Antibody substitutions against a bacterial plasmid stabilization protein

Our target was a bacterial plasmid stabilization protein: MLVEFIEPASLELDDAIEYYNLQSAGLGFNFFDEVLETINLISLFPAIWSPNSNNTRKAVLSKFPFNLIYTILEEKIFIIAVAHQHREPEYWIDRMKE

The starting antibody Fv, its heavy and light chains each numbered sequentially, was: VH: EVQLVESGGGLIQPGGSLRLSCAASGFLLNLVPMSWVRQAPGKGLEWVSVIDKDGKTYYADSVKGRFTISRDNSKNTLYLQMSSLRAEDTAVYYCARSLLKSLSYWGQGTMVTVSS VL: DIQMTQSPFTLSASVGDRVTITCRASQSIGNDLNWYQQKPGKAPKLLIYAADKLMSGVPSRFSGSESGTDFTLTISSLQPEDFATYYCQQLINNIITFGQGTKVEIK

Predicted structure:
């Protein structure tokens, strides 16, 4: 199944990668690799993570305190947010109109 | 596990055409920029082309107009269509995945030989 | 449009030596310079990104630095596994350019 980032989620991904690379050399690459692996799993098994709110699902990264918020529309997957676990719940809700 | 496997190399005569493939596994290749890089025998690395995540393409001057980079997202495969091949195109061709303006992961390459 | 001049082309050294490789950009590129290691018969491997940031798993004897348009890769104490060819690389306006390479050989 094809996967796309909406623009706000793409920006959040870039910001998180830069953040981790500033914290420790190479860490942003490790973060990005886990994000890509998680998305690959979502593409193969779109329903593998539990339903979240508002027709979304929340994929939980194992090595980093981040979640991928995604939705399934017309046999395509959209990544709505790359969210730190301590962000306000559903801060991304207005993105669901895109 | 991330893998990039190039194929389609071989011996071809000058003026000929050849399509290289790079099969990706362990990640979706349309989410990152993907490049072709070549290395002539005994020579240094030469960047050939990139396709970004939005599908925009860029080429080195040495191949512009002769080579076309593309991808098939349903097969998770990157392609390099080469035409009007010349002897100086003889090289090992690598596909590579980009992150942070660097080529963070490379395949093992496929050899293209352009010779009479 | 941007030229990367890498020097030396070949460097002979012994195990334990301090090795320095230089890459000069023809114009300012900020810290957008990367270093790769390539062993014979293998694909290149990314060592350093953003001029001075080590990839995960790269030994601490490798370091990168920048001064203006001059970039340096240093190996503080050369080990047997470090005999390889090294390349610098930049990206500007979606165009990637490599240096010519530096082959580090056993003396």
């Amino acid at each position: 199944m094809l996967v796309e980032f909406i623009e706000p989620a793409s920006l959040e991904l870039d910001d998180a990668i830069e953040y981790y690379n500033l914290q420790s050399a190479g860490l942003g690459f490790n973060f990005f690799d886990e994000v890509l692996e998680t998305i690959n799993l979502i593409s193969l098994f779109p329903a593998i993570w539990s339903p979240n709110s508002n027709n979304t699902r929340k994929a939980v990264l194992s090595k980093f305190p981040f979640n991928l918020i995604y939705t399934i529309l017309e046999e395509k997957i959209f990544i709505i947010a790359v969210a730190h676990q301590h962000r306000e719940p559903e801060y991304w809700i207005d993105r669901m109109k895109e | 596990e991330v893998q990039l496997v190039e194929s389609g190399g071989g011996l071809i005569q000058p003026g000929g055409s050849l399509r290289l493939s790079c099969a990706a596994s362990g990640f979706l290749l349309n989410l990152v920029p993907m490049s072709w890089v070549r290395q002539a025998p005994g020579k240094g690395l030469e960047w050939v082309s990139v396709i970004d995540k939005d599908g925009k393409t860029y080429y080195a001057d040495s191949v512009k107009g002769r080579f076309t980079i593309s991808r098939d997202n349903s097969k998770n495969t990157l392609y390099l269509q080469m035409s009007s091949l010349r002897a100086e195109d003889t090289a090992v061709y690598y596909c590579a995945r980009s992150l942070l303006k660097s080529l963070s992961y490379w395949g093992q390459g496929t050899m293209v030989t352009v010779s009479s | 449009d941007i030229q990367m001049t890498q020097s030396p082309f070949t460097l002979s050294a012994s195990v334990g030596d301090r090795v320095t490789i230089t890459c000069r950009a023809s114009q300012s590129i900020g810290n957008d310079l990367n270093w790769y290691q390539q062993k014979p018969g293998k694909a290149p491997k990314l060592l350093i990104y953003a001029a001075d940031k080590l990839m995960s798993g790269v030994p601490s004897r490798f370091s990168g630095s920048e001064s203006g348009t001059d970039f340096t890769l240093t190996i503080s104490s050369l080990q047997p596994e470090d005999f390889a060819t090294y390349y610098c690389q930049q990206l500007i306006n979606n165009i990637i350019t490599f240096g010519q390479g530096t082959k580090v050989e056993i003396k």

Every structure and binding effect here was predicted by computation, and none was measured.

1. The first candidate changed heavy Lys53 to Val and heavy Arg97 to Tyr. The lysine, in CDR-H2, had hydrogen-bonded to target Ser10, and the arginine, in CDR-H3, had formed a salt bridge with target Asp33. This variant probably bound far less strongly than the starting design, which remained the parent. It could not be placed reliably on the target. Losing those polar pairings was a plausible cause, though we could not divide the blame.

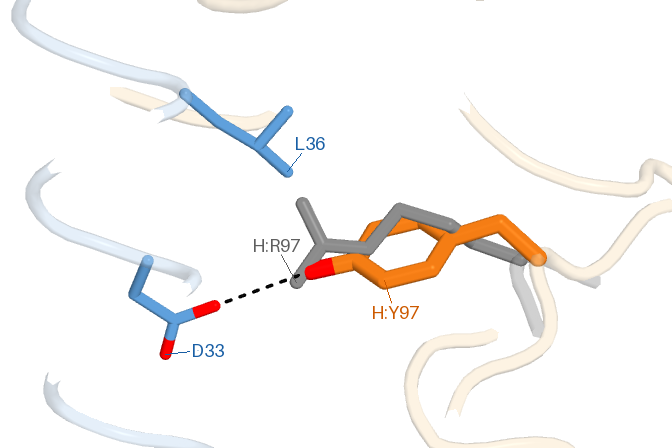
Heavy Arg97 to Tyr beside target Asp33 and Leu36, with the old side chain gray, the new one orange and the target's residues blue. Dashes in these pictures mark polar contacts in a single prediction; the description keeps to bonds found in a majority of the models.

2. Next came heavy Gly26 to Arg in CDR-H1, where glycine had only grazed target Glu37 and Asn40. Predicted affinity improved, and this became the parent. The arginine formed a salt bridge with target Glu37. That pairing may have helped, but so may simply replacing a flexible glycine.

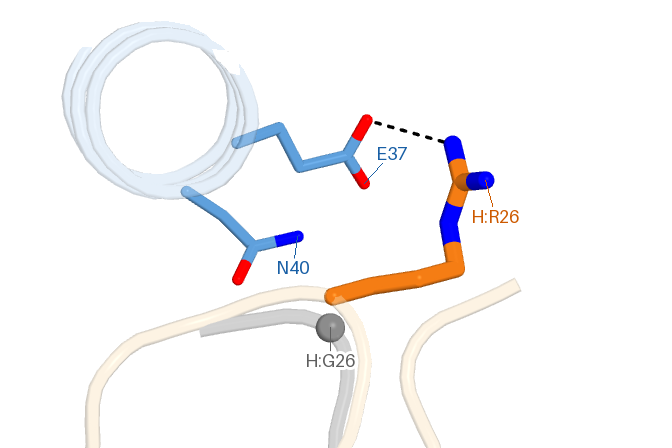
Heavy Gly26 to Arg beside target Glu37 and Asn40.

3. Heavy Leu99 to Phe altered a CDR-H3 residue that had rested against target Phe29 and Phe32. By the model's reckoning, this was a stronger binder, and it was carried forward. Phenylalanine kept both contacts and added target Ile17 and Gly28, while heavy Leu100 gave up target Ile17. The larger ring probably filled this hydrophobic patch better.

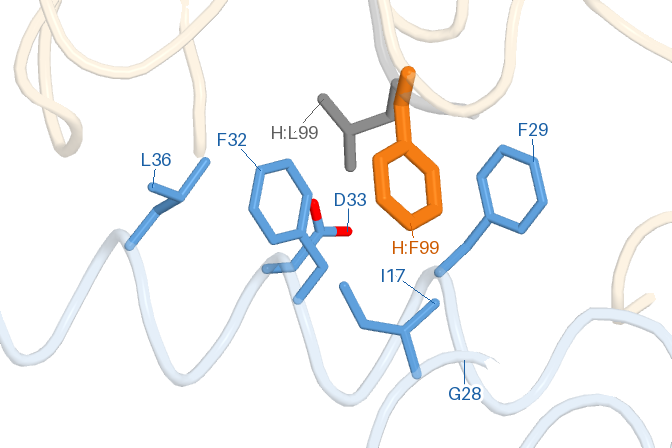
Heavy Leu99 to Phe among target Ile17, Gly28, Phe29 and Phe32.

4. Then came heavy Arg26 to Tyr. In this parent's structure, the arginine had only brushed target Leu36, Glu37 and Asn40. The substitution left predicted binding about as it was, and the parent stayed. Tyrosine brushed the same residues, suggesting that a positive charge was not essential here.

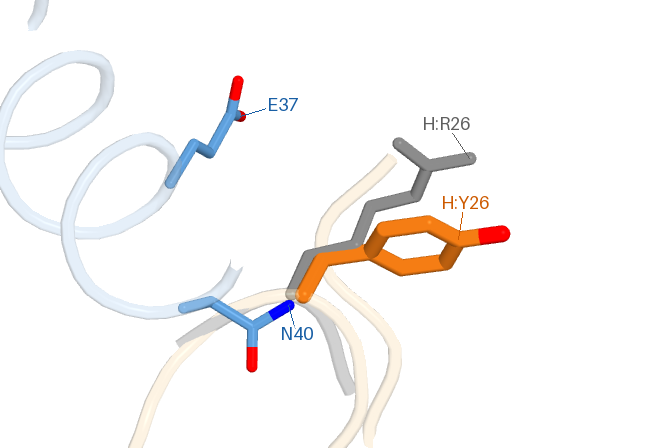
Heavy Arg26 to Tyr near target Glu37 and Asn40.

5. Heavy Leu31 to Val shortened a CDR-H1 side chain that had nestled against target Phe5, Leu36 and Ile39. In terms of computed binding, this was a step backward, so leucine stayed. Valine hardly reached those residues, and some packing shifted elsewhere. The patch apparently needed leucine's longer reach.

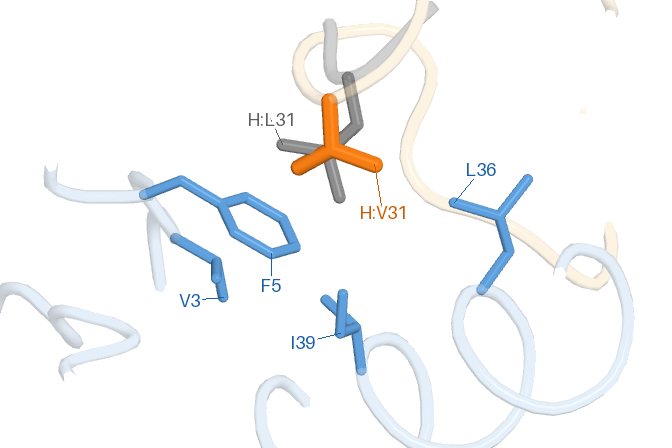
Heavy Leu31 to Val among target Val3, Phe5, Leu36 and Ile39.

6. This candidate combined heavy Ser104 to Asn with light Ser56 to Gln. The heavy serine, in CDR-H3, had lain against target Phe29, and the light serine, in CDR-L2, had skimmed target Asn30. The affinity prediction went up, and both substitutions entered the parent. Asparagine kept the contact with target Phe29. Glutamine hydrogen-bonded to target Ser24 and the backbone of target Ala25, and lay along target Gly26 and Leu27, while heavy Val32 lost target Leu36. Glutamine's long polar side chain seemed suited to that loop, but neither substitution was tried alone.

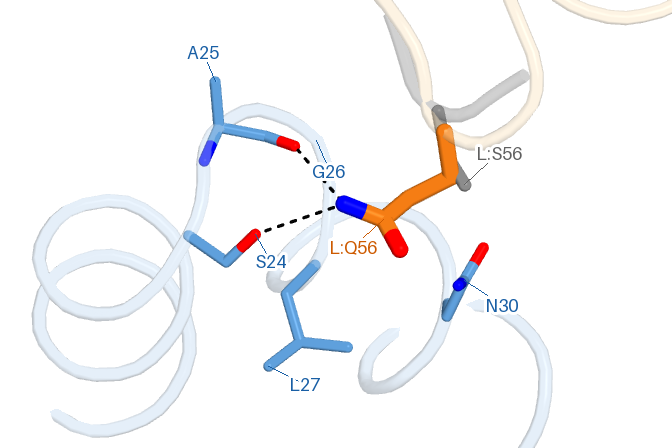
Light Ser56 to Gln beside target Ser24, Ala25, Gly26, Leu27 and Asn30.

7. Within CDR-H3, heavy Leu100 to Pro came with heavy Tyr105 to Asp. The leucine had touched target Phe29, while the tyrosine had leaned on target Asp33 and hydrogen-bonded to it. The variant probably bound far less strongly and was dropped. Neither new residue held a lasting contact. Heavy Asn104 lost target Phe29, and light Gln56 lost its hydrogen bonds to target Ser24 and Ala25, although other contacts appeared. Proline may have distorted the loop, and aspartate may have been repelled by target Asp33.

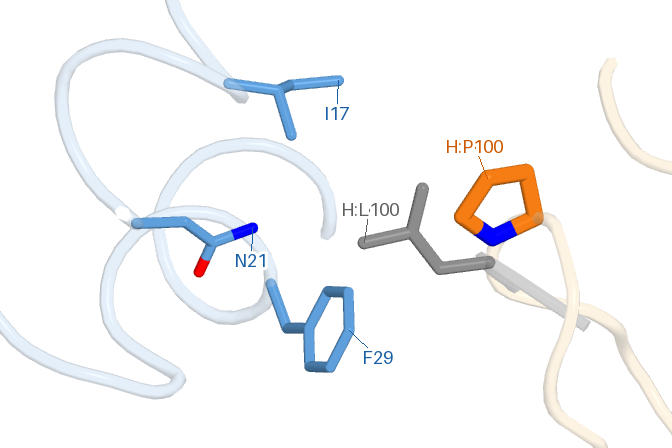
Heavy Leu100 to Pro near target Ile17, Asn21 and Phe29.

8. Heavy Tyr105 to Lys replaced that same hydrogen-bonding partner of target Asp33. Predicted affinity was essentially unchanged, and tyrosine stayed. Lysine formed a salt bridge with the aspartate, apparently trading one favorable interaction for a comparable one.

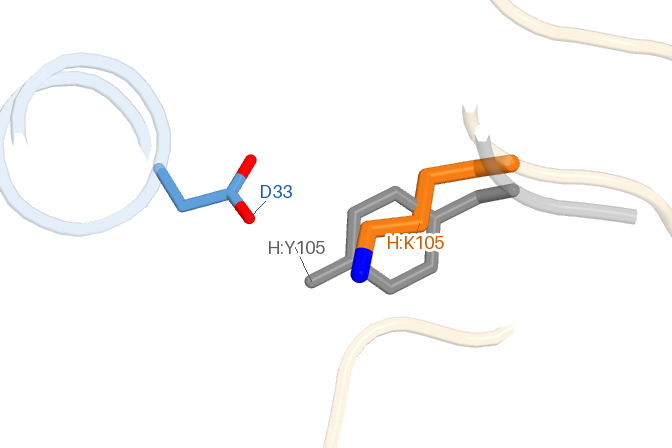
Heavy Tyr105 to Lys beside target Asp33.

9. The next candidate paired heavy Arg26 to Gly with light Gln56 to Ser. The arginine had bridged to target Glu37, and the glutamine had engaged the target loop from Ser24 to Leu27. The model judged it a far weaker binder, so the parent stood. Glycine made only glancing contacts, and serine none that lasted. The loss was consistent with both positions mattering, without revealing their shares.

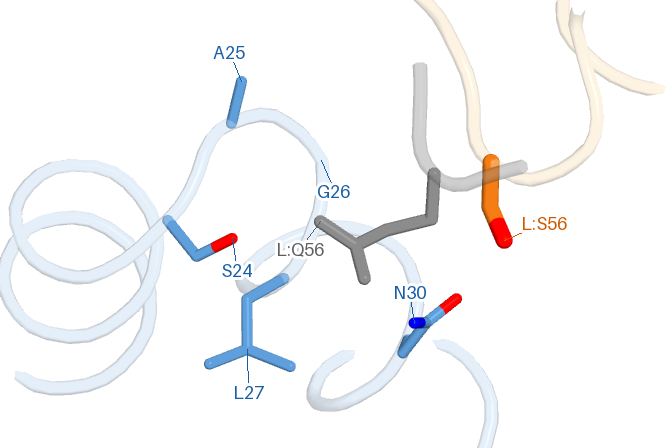
Light Gln56 to Ser near target Ser24, Ala25, Gly26 and Leu27.

10. In CDR-H1, heavy Arg26 to Asp came with heavy Val32 to Ala. The arginine had paired with target Glu37, and the valine had sat against target Phe32. Their modelled effect was to weaken binding greatly, and neither was kept. Aspartate scarcely met the target, and alanine had no stable contact. Placing an acid near target Glu37, removing hydrophobic bulk, or both could have been responsible.

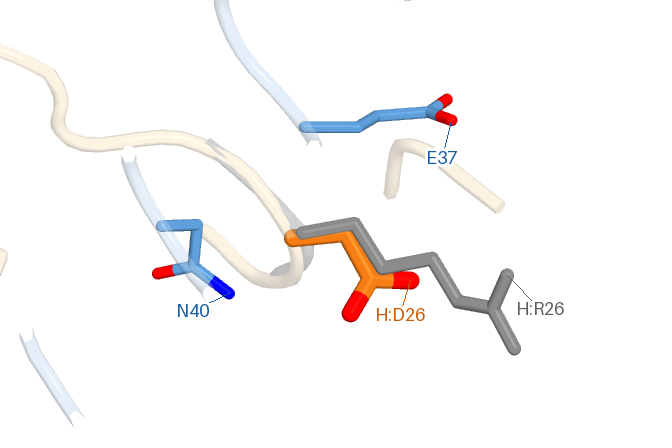
Heavy Arg26 to Asp near target Glu37 and Asn40.

11. Heavy Lys56 to Asn changed a CDR-H2 residue with no persistent target contact. For predicted binding, this was neither a gain nor a loss, and the parent stayed. Asparagine also stood clear of the target, which probably explained the indifference.

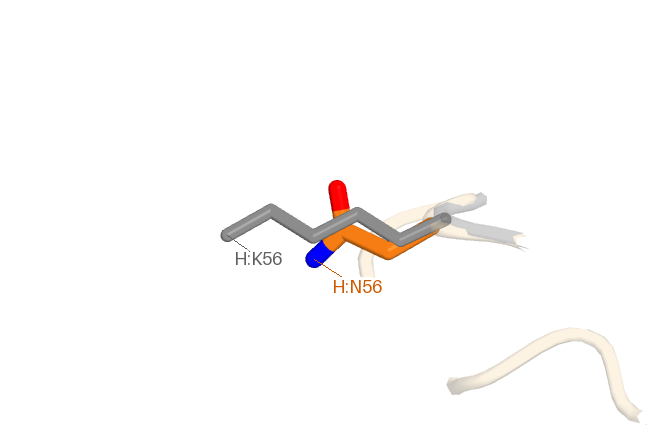
Heavy Lys56 to Asn, with no target residue close enough to draw.

12. Back in CDR-H3, heavy Ser98 to Gly accompanied heavy Ser102 to Thr. The first serine had made no regular target contact, and the second had just grazed target Phe29. The affinity prediction rose, making this the parent. Threonine settled against target Phe29, glycine remained out of contact, and heavy Val32 regained target Leu36. Threonine's extra methyl may have improved packing, or glycine may have let the loop adjust; their contributions were not separated.

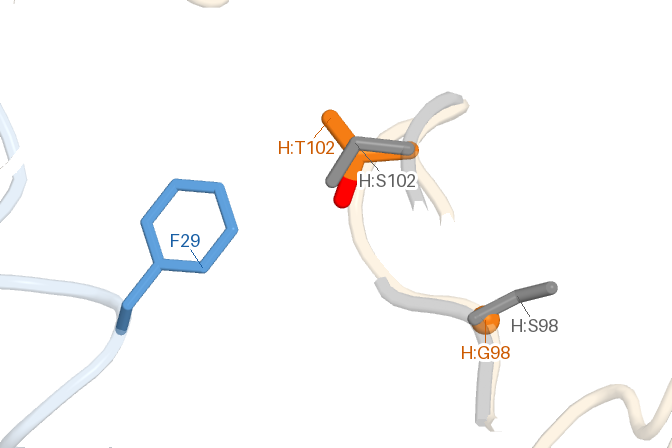
Heavy Ser102 to Thr and heavy Ser98 to Gly, with target Phe29.

13. Heavy Arg26 to Thr replaced the salt-bridge partner of target Glu37. The variant probably bound about as strongly, and arginine stayed. Threonine only skimmed the target, while the backbone of heavy Ser25 gained a hydrogen bond to target Asn40. That bond may have compensated, but together with the tyrosine result, this suggested that avoiding glycine mattered more than making the bridge.

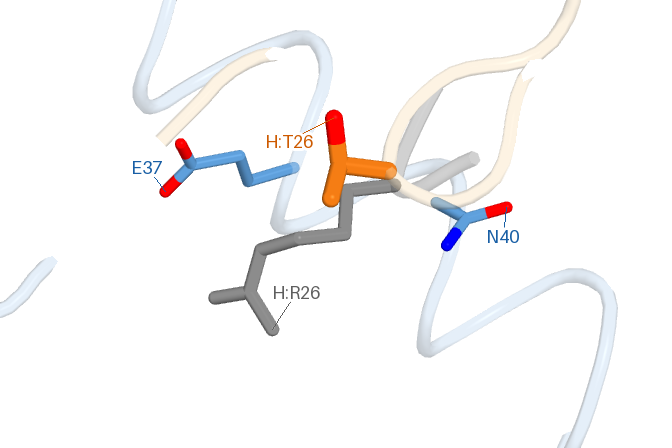
Heavy Arg26 to Thr near target Glu37 and Asn40.

14. Heavy Arg26 to Gly was then combined with heavy Phe99 to Leu. The arginine had paired with target Glu37, and the ring had contacted target Ile17, Phe29 and Phe32. Predicted affinity was reduced, and the parent stood. The bridge disappeared, and leucine kept only the two phenylalanines, leaving target Ile17 to heavy Leu100. Heavy Tyr105 and light Leu46 also lost packing. Both reversals probably contributed, since each undid a separately predicted gain.

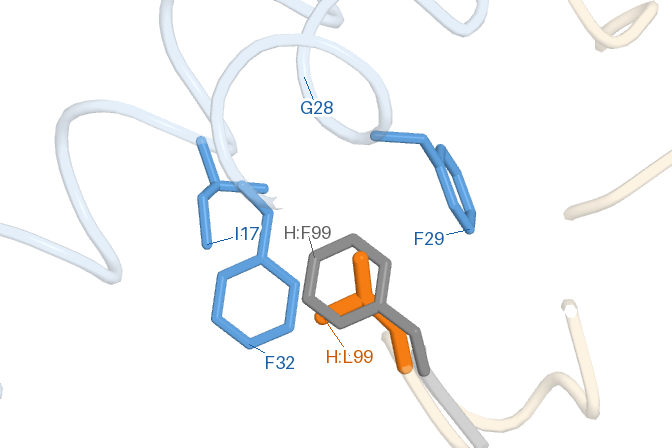
Heavy Phe99 to Leu among target Ile17, Gly28, Phe29 and Phe32.

15. Heavy Arg97 to Tyr came with heavy Asn104 to Gly. The arginine had bridged to target Asp33, and the asparagine had rested on target Phe29. By the model's reckoning, this was a far weaker binder, and it was dropped. No trustworthy bound arrangement emerged, so contacts could not explain the result. The first candidate had shared the heavy Arg97 substitution and fared similarly, implicating that salt bridge without isolating it.

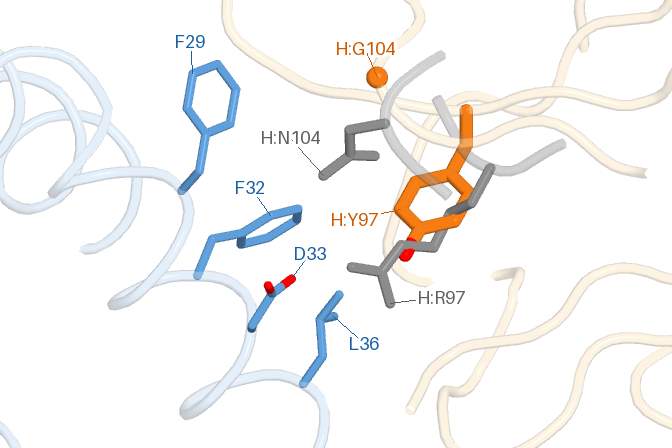
Heavy Arg97 to Tyr and heavy Asn104 to Gly, with target Phe29, Phe32, Asp33 and Leu36.

The best design overall was candidate 12: VH: EVQLVESGGGLIQPGGSLRLSCAASRFLLNLVPMSWVRQAPGKGLEWVSVIDKDGKTYYADSVKGRFTISRDNSKNTLYLQMSSLRAEDTAVYYCARGFLKTLNYWGQGTMVTVSS VL: DIQMTQSPFTLSASVGDRVTITCRASQSIGNDLNWYQQKPGKAPKLLIYAADKLMQGVPSRFSGSESGTDFTLTISSLQPEDFATYYCQQLINNIITFGQGTKVEIK

It carried heavy Gly26 to Arg, Ser98 to Gly, Leu99 to Phe, Ser102 to Thr and Ser104 to Asn, plus light Ser56 to Gln. It was predicted to bind far better than the starting design, with a confidently modelled interface.

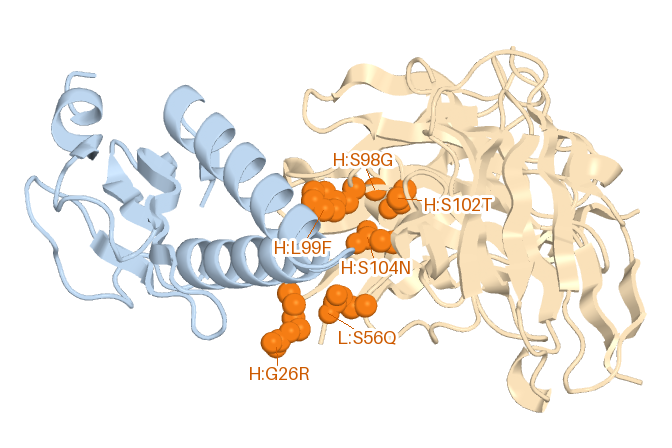
The whole final complex, with the target pale blue, the binder pale orange and side chains that differed from the start as orange spheres.

So what did this target want? The predictions favored close packing around target Phe29 and Phe32, with an aromatic ring at heavy 99, supported by heavy Val32, Leu100, Thr102 and Asn104 and light Leu46, Tyr49 and Met55. Beside target Leu36 and Ile39, they preferred leucine to valine at heavy 31. At target Asp33, they favored keeping heavy Arg97, with tyrosine or lysine at heavy 105. Light Gln56 offered a long hydrogen-bonding side chain to the target loop from Ser24 to Leu27, while heavy 26 accepted arginine, tyrosine or threonine.

The predictions argued against glycine at heavy 26 and against shrinking the hydrophobic contacts. On the evidence of paired substitutions only, they also discouraged acids facing target Asp33 or Glu37, proline at heavy 100, and giving up heavy Arg97.